Interviewer: The target is a PDZ domain-containing protein from a percomorph fish, possibly just one domain of it: MSKVIQKKNHWITKVNECTLVPDACGELNVELRGGAENGEFPYVGHVGEDLLLQDGKLCEGELLLEVDGLAVPGLPLYDISALVKFCNGPIRMRTVRQG

The starting binder is a nanobody, numbered sequentially along its chain: QVQLQESGGGLVQSGGSLRLSCAASRNIGIFGREGWYRQAPGNQRELVASIFSDGSIEYVDSVKGRFTISRDIAENTVYLQMNSLNPEDTAVYYCKGILREDYRPVQYWGKGTQVTVSS

Backbone model:
């Protein structure tokens, strides 16, 4: 019991890194929400059942820190979405779970 | 306006080596990702290697152990050392950089350099 609690708390403080791969239609099957035009930190919305991960994991509600090595807090969601939409193969994201 | 310029492509026999360079026209700060991509005729452009703002490096499996990406910050240049080349490496190689300009992400592509590997 205590190891499980410690593992959860340790995990909550860690930056998560993942690599997403576009599907055959060029879609990543993940929704992004928030962003500067909404006065919110950007975060991961609905994660589609067709999400293809080359590496790592991605969960709904995680705060979005980087897309392809570019810090995204403070950007409008439109610009963050354009980065994701214009990917040419695998795209790296860094996220953090909300505490 | 940043311009990326590739050089170092050419014709080489199987088993040979080439070193590609991608020079930026000016120092514009830190790229989030600088990457090499390639496109063979009739295929989609595919990622080959990346170097990120934090210095981490990623390769696709087909080039691991054969290709090495590196960066010279002082010269605003990214390199791709390609060893043990085979005909399947034949493609136009492009460099790409991503950065923030005036709080907007901007992508830059080079014009490409041809790499041809003969049997």
């Amino acid at each position: 019991m205590s190891k499980v609690i410690q593992k959860k708390n340790h995990w909550i403080t860690k930056v998560n890194e993942c690599t997403l791969v576009p599907d055959a239609c060029g879609e990543l099957n993940v929704e992004l929400r928030g962003g500067a035009e909404n006065g919110e930190f950007p975060y991961v919305g609905h994660v589609g059942e067709d999400l293809l991960l080359q590496d790592g994991k991605l969960c709904e509600g995680e705060l979005l820190l980087e897309v392809d090595g570019l810090a995204v807090p403070g950007l409008p969601l439109y610009d963050i979405s354009a980065l994701v939409k214009f990917c040419n193969g695998p795209i790296r994201m860094r996220t953090v779970r909300q505490g | 306006q940043v311009q990326l310029q590739e050089s170092g492509g050419g014709l080489v026999q199987s088993g040979g080596s080439l070193r590609l360079s991608c020079a930026a026209s000016r120092n514009i700060g830190i790229f989030g990702r600088e990457g090499w991509y390639r496109q063979a005729p009739g295929n989609q452009r595919e990622l080959v290697a990346s170097i990120f703002s934090d210095g981490s490096i990623e390769y696709v499996d087909s080039v691991k152990g054969r290709f090495t990406i590196s960066r010279d910050i002082a010269e605003n240049t990214v390199y791709l050392q390609m060893n043990s080349l085979n005909p399947e490496d034949t493609a136009v190689y492009y460099c790409k950089g991503i950065l923030r300009e005036d709080y907007r992400p901007v992508q830059y592509w080079g014009k490409g350099t041809q790499v041809t590997v003969s049997s």

How does it sit?

Designer: Every structure and binding effect here is a computational prediction, with no experimental measurement behind it. The binder's R33, in CDR1, forms a salt bridge with target D68. In CDR2, F52 rests against target D68 and R92, S56 hydrogen-bonds to R92, and D54 pairs with target R94. CDR3 covers the target's L70, L75 and the helix carrying D79 and L83, while framework residues meet target N88 and P90.

Interviewer: Take R to Y at position 33 with R to H at 104. Is that mutant worse at binding than the starting design?

Designer: Yes, it is predicted to be far worse, with no reliable pose. The binder's R33 and R104 pair with target D68 and D79. Tyrosine is neutral and histidine mostly so, which makes lost charge pairing a likely cause, though I can't divide the blame.

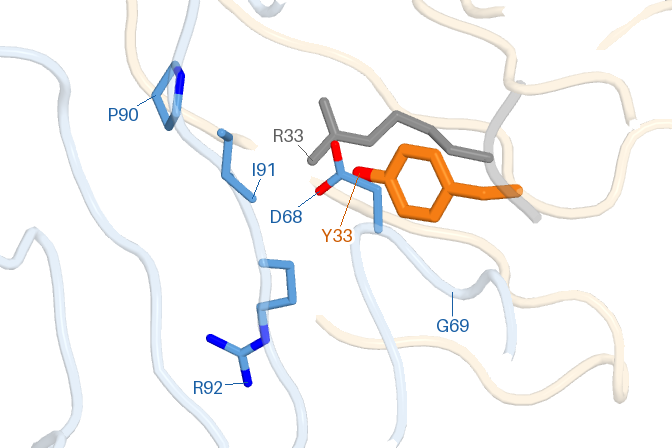
R to Y at position 33 near target D68 and P90, with the old side chain gray, the new one orange and target residues blue. Each close-up shows one of several predicted models, with close polar atoms joined by dashes; the text follows the consensus of the predictions, so the two can differ.

Interviewer: Is G to S at 32 with F to E at 52 something I'd regret ordering?

Designer: Probably; predicted binding gets much worse, and the complex has no clear arrangement. The binder's G32 only grazes the target's D68 to L70 loop. Glutamate at 52 replaces a ring lying against target D68 with a like charge, which may repel it, but the serine could also contribute.

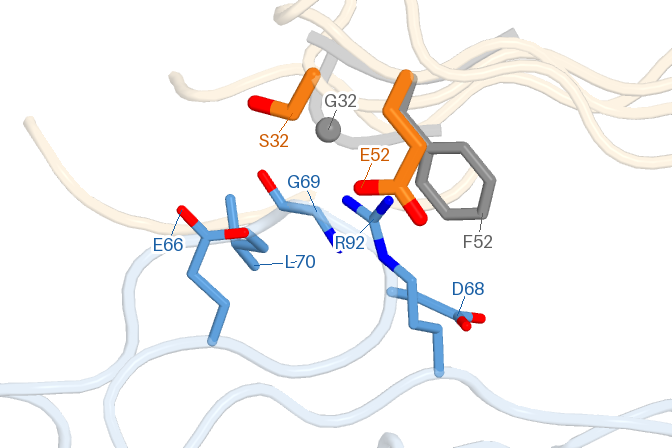
G to S at 32 and F to E at 52, laid onto the earlier pose beside target D68, G69 and R92.

Interviewer: Up, down or flat: binding after Y to F at 103 and R to P at 104?

Designer: Sharply down in the prediction, leaving no trustworthy pose. The binder's Y103 hardly reaches the target, whereas R104 pairs with target D79. Proline removes that charge and constrains the CDR3 backbone, so it is the likelier suspect.

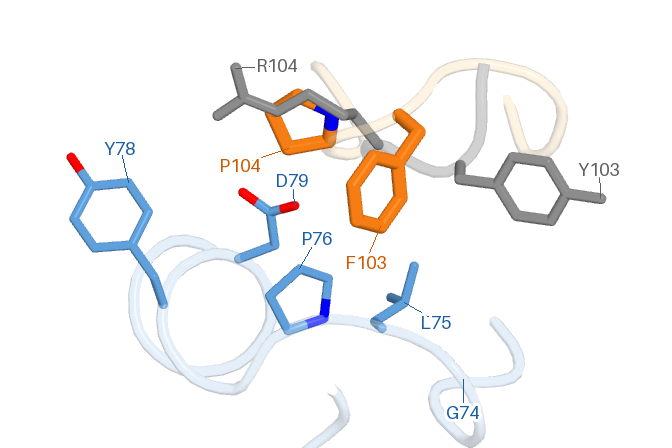
Y to F at 103 and R to P at 104, laid onto the earlier pose beside target L75, P76 and D79.

Interviewer: Does Y to N at 103 with Q to M at 107 weaken the interaction?

Designer: No, the modelled interaction tightens, and this mutant becomes the running best. Binder position 103 stays peripheral. At 107, glutamine only brushes target F86, while methionine settles against L83 and F86, plausibly because a flexible, nonpolar chain suits that greasy helix face. The binder's I98 also gains target L83, and R100 hydrogen-bonds to the backbone of target P73. Neither swap can claim the gain alone.

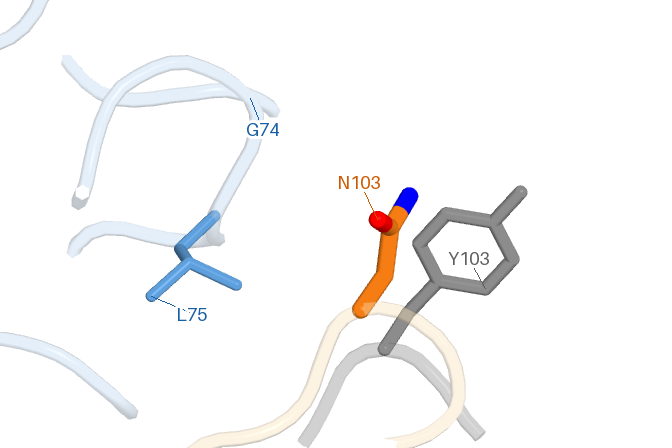
Y to N at 103, with target G74 and L75.

Interviewer: Would F to Y at 52 bind better or worse than the running best?

Designer: Worse, as computed, so it is dropped. The ring keeps target R92 but trades D68 for G69. The binder's R33 and S53 lose hydrogen bonds to the backbone of target D68 and G69. I infer that, in this version of CDR2, the added hydroxyl shifts the fit without earning a bond in return.

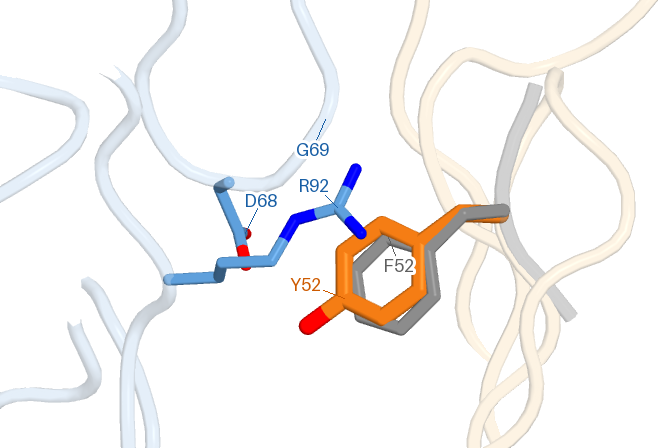
F to Y at 52, among target D68, G69 and R92.

Interviewer: Evaluate F to Y at 52 together with S to P at 56.

Designer: It is predicted to outperform the running best by a wide margin, and both swaps carry forward. The binder's Y52 now lies against target D68, G69 and R92 and hydrogen-bonds to R92's backbone. Proline gives up serine's bond to R92, but binder D54 gains a salt bridge to that arginine. The same backbone bonds go missing as with tyrosine alone, and binder R100 leaves target L70. Proline makes the difference when tyrosine is present, perhaps by holding CDR2 in a suitable shape; its effect without tyrosine is unknown.

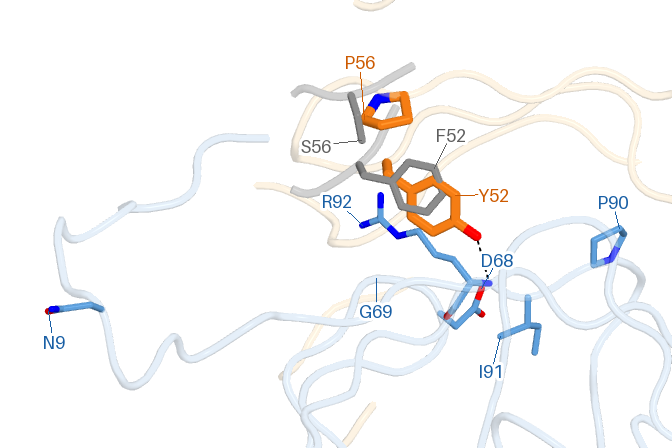
F to Y at 52 and S to P at 56, with target D68, G69 and R92.

Interviewer: Is the mutant with P to A at 105 worse at binding than the running best?

Designer: No, it is predicted to be better, and it takes over. This CDR3 residue loses target L75, keeps D79 and L83, and adds a backbone hydrogen bond to D79. Alanine has the backbone NH that proline lacks, which probably explains the gain. The binder's I98, R104 and M107 also pick up target D68, P76 and A82, respectively.

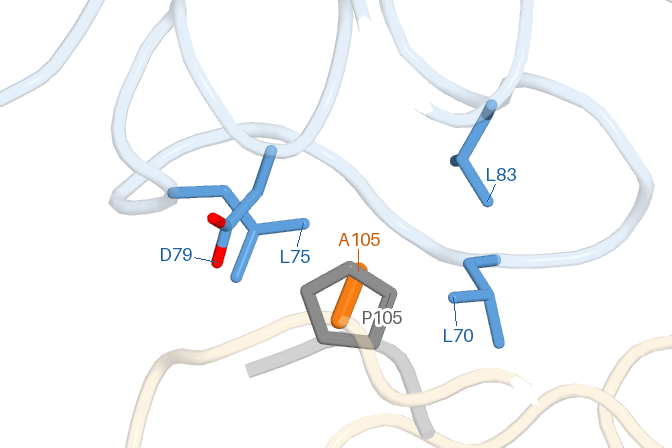
P to A at 105, with target L75, D79 and L83.

Interviewer: Would I regret ordering R to D at 33 with D to N at 54?

Designer: Probably; expected binding falls steeply, and no dependable pose emerges. Aspartate at 33 puts a negative charge where arginine pairs with target D68. Asparagine at 54 resembles aspartate in shape but cannot form its salt bridges with target R92 and R94. Either change could be enough.

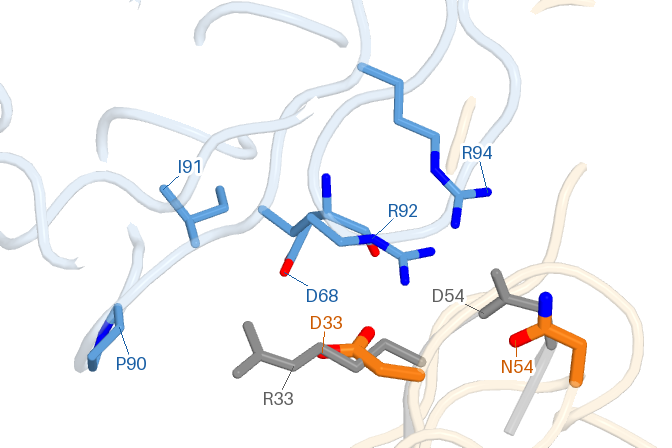
R to D at 33 and D to N at 54, laid onto the earlier pose near target D68, R92 and R94.

Interviewer: Up, down or flat after N to Y at 103 and M to I at 107?

Designer: Flat in the prediction, so the running best stays. Tyrosine skims the same target residues as asparagine. The shorter, branched isoleucine keeps target L83 but lets go of A82 and F86, and binder A105 no longer nestles against target D79. Methionine's extra reach seems dispensable in this pairing.

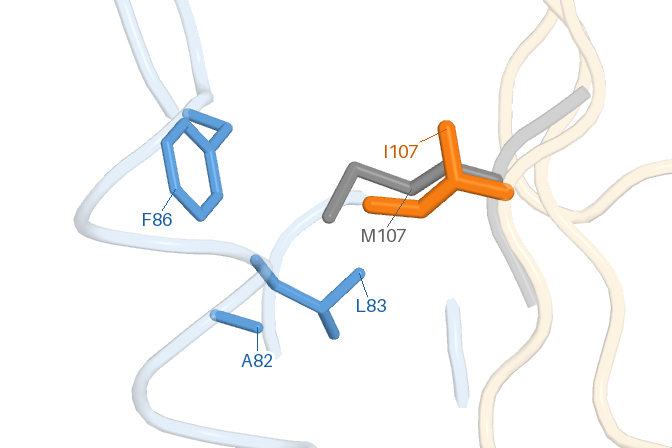
M to I at 107, facing target A82, L83 and F86.

Interviewer: Does Y to G at 52 with D to T at 54 weaken the interaction?

Designer: Yes, the prediction weakens greatly and offers no convincing pose. Glycine removes the ring spanning target D68, G69 and R92, and threonine removes the charge facing R92 and R94. Together they probably strip CDR2 of its grip.

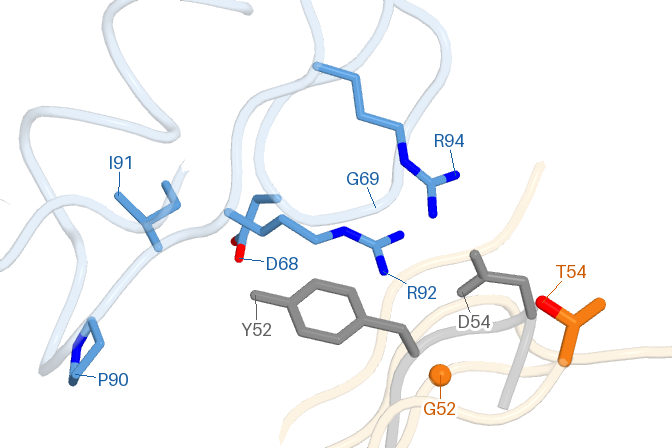
Y to G at 52 and D to T at 54, laid onto the earlier pose near target D68, R92 and R94.

Interviewer: Would I to V at 98 with M to W at 107 bind better or worse?

Designer: Neither; it is modelled as about the same and isn't kept. Valine, a carbon smaller, holds target L70 but loses D68. Tryptophan covers target A82 and L83 but not F86. Both binder positions seem to tolerate different sizes of nonpolar side chain.

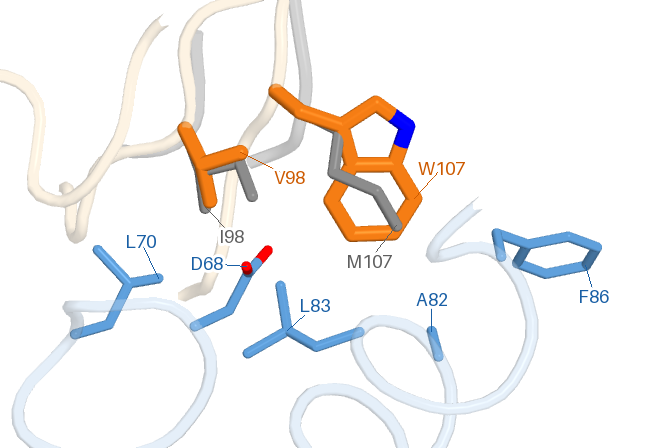
I to V at 98 and M to W at 107, with target L70, A82, L83 and F86.

Interviewer: Evaluate R to A at 33 with D to W at 54.

Designer: It is expected to underperform the running best badly, with no settled pose. Alanine can neither pair with target D68 nor reach the backbone of P90, as arginine does. Tryptophan brings bulk but no charge to target R92 and R94. This again suggests that charge pairing matters, without showing which site matters more.

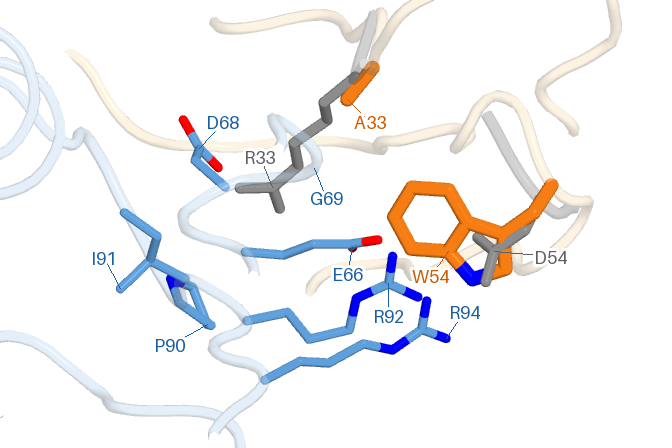
R to A at 33 and D to W at 54, laid onto the earlier pose near target D68, R92 and R94.

Interviewer: Is the mutant with K to T at 96 worse at binding than the running best?

Designer: Yes, it is predicted to be worse. The lysine, at the base of CDR3, only lightly meets target D68 and F86, and threonine makes no lasting contact. The binder's Y37 and L47 lose their hold on target N88, and M107 loses A82, though Y37 gains a bond to the backbone of target C87. Lysine may help seat its neighbours.

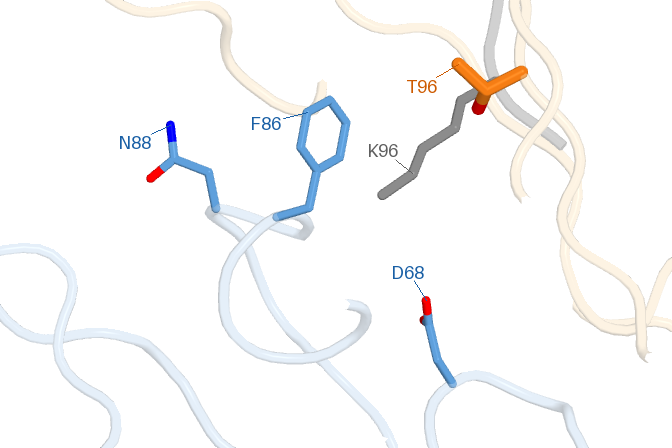
K to T at 96, with target D68, F86 and N88.

Interviewer: Is G to L at 32 with E to N at 58 an order I'd regret?

Designer: Probably; computed binding is far worse, and the pose is uncertain. The binder's G32 just skirts the target's D68 to L70 loop, and E58 skirts target T19, Q54 and P90. Such faint contacts don't explain the result. Leucine might crowd the loop, but that is a guess.

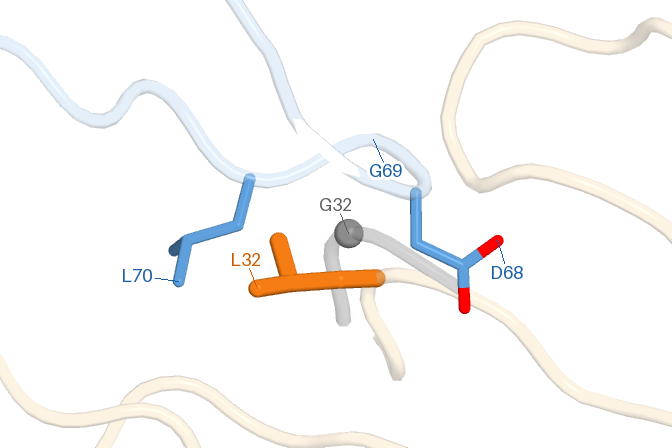
G to L at 32, beside target D68, G69 and L70.

Interviewer: Up, down or flat after L to V at 99 and N to A at 103?

Designer: Predicted flat, so neither is adopted. Before and after, binder position 99 only brushes target L70, and 103 stays at the fringe of target G74 to P76 and D79. Neither side chain appears to carry much of the interface.

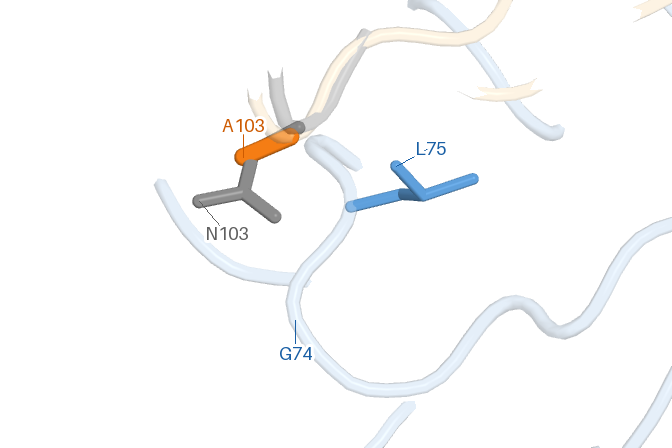
N to A at 103, near target G74 and L75.

Interviewer: Does G to A at 32 with I to V at 98 weaken the interaction?

Designer: No, it is predicted to tighten, and both swaps are kept. Alanine fits against target G69 and L70, which glycine scarcely meets. Valine again keeps target L70 and loses D68, while binder R100 regains L70. A methyl group may be just enough to fill the space at 32, but neither swap appears alone, so the credit stays shared.

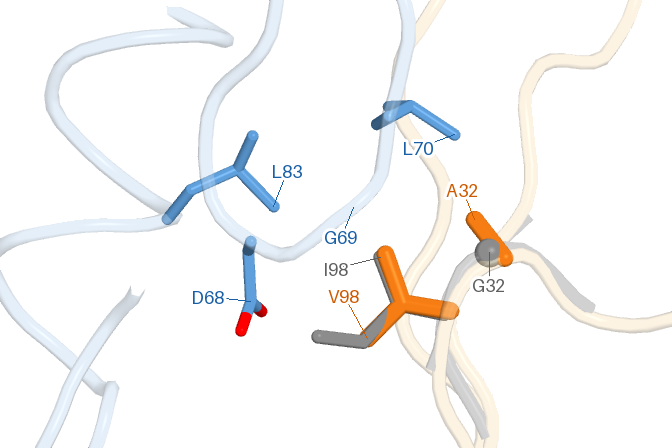
G to A at 32 and I to V at 98, with target D68, G69, L70 and L83.

Interviewer: Which design comes out best overall?

Designer: That one, carrying A32, Y52, P56, V98, N103, A105 and M107. It is predicted to bind far better than the start, with a confidently modelled interface: QVQLQESGGGLVQSGGSLRLSCAASRNIGIFAREGWYRQAPGNQRELVASIYSDGPIEYVDSVKGRFTISRDIAENTVYLQMNSLNPEDTAVYYCKGVLREDNRAVMYWGKGTQVTVSS

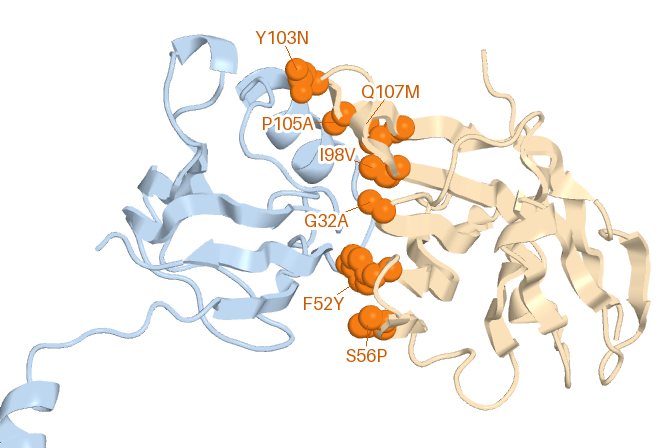
The final complex, target pale blue and binder pale orange, with side chains that differ from the start as orange spheres.

Interviewer: What does this target want from a binder?

Designer: The predictions favor complementary charges: arginine at binder positions 33 and 104 for target D68 and D79, and aspartate at 54 for target R92 and R94. Every mutant removing one of these fares far worse, although each carries a second swap.

Around those anchors, they favor tyrosine at binder position 52 together with proline at 56, and alanine at 105, whose backbone can bond to target D79. Nonpolar side chains suit the rest: alanine at 32 and valine at 98 against target L70, and methionine or another hydrophobic residue at 107 against target L83. Binder positions 99 and 103 look forgiving.

They argue against neutralizing or reversing the anchoring charges, adding tyrosine at 52 without the proline, and shortening the binder's K96 to threonine. More tentatively, they discourage losing the ring at 52 or putting bulk at 32.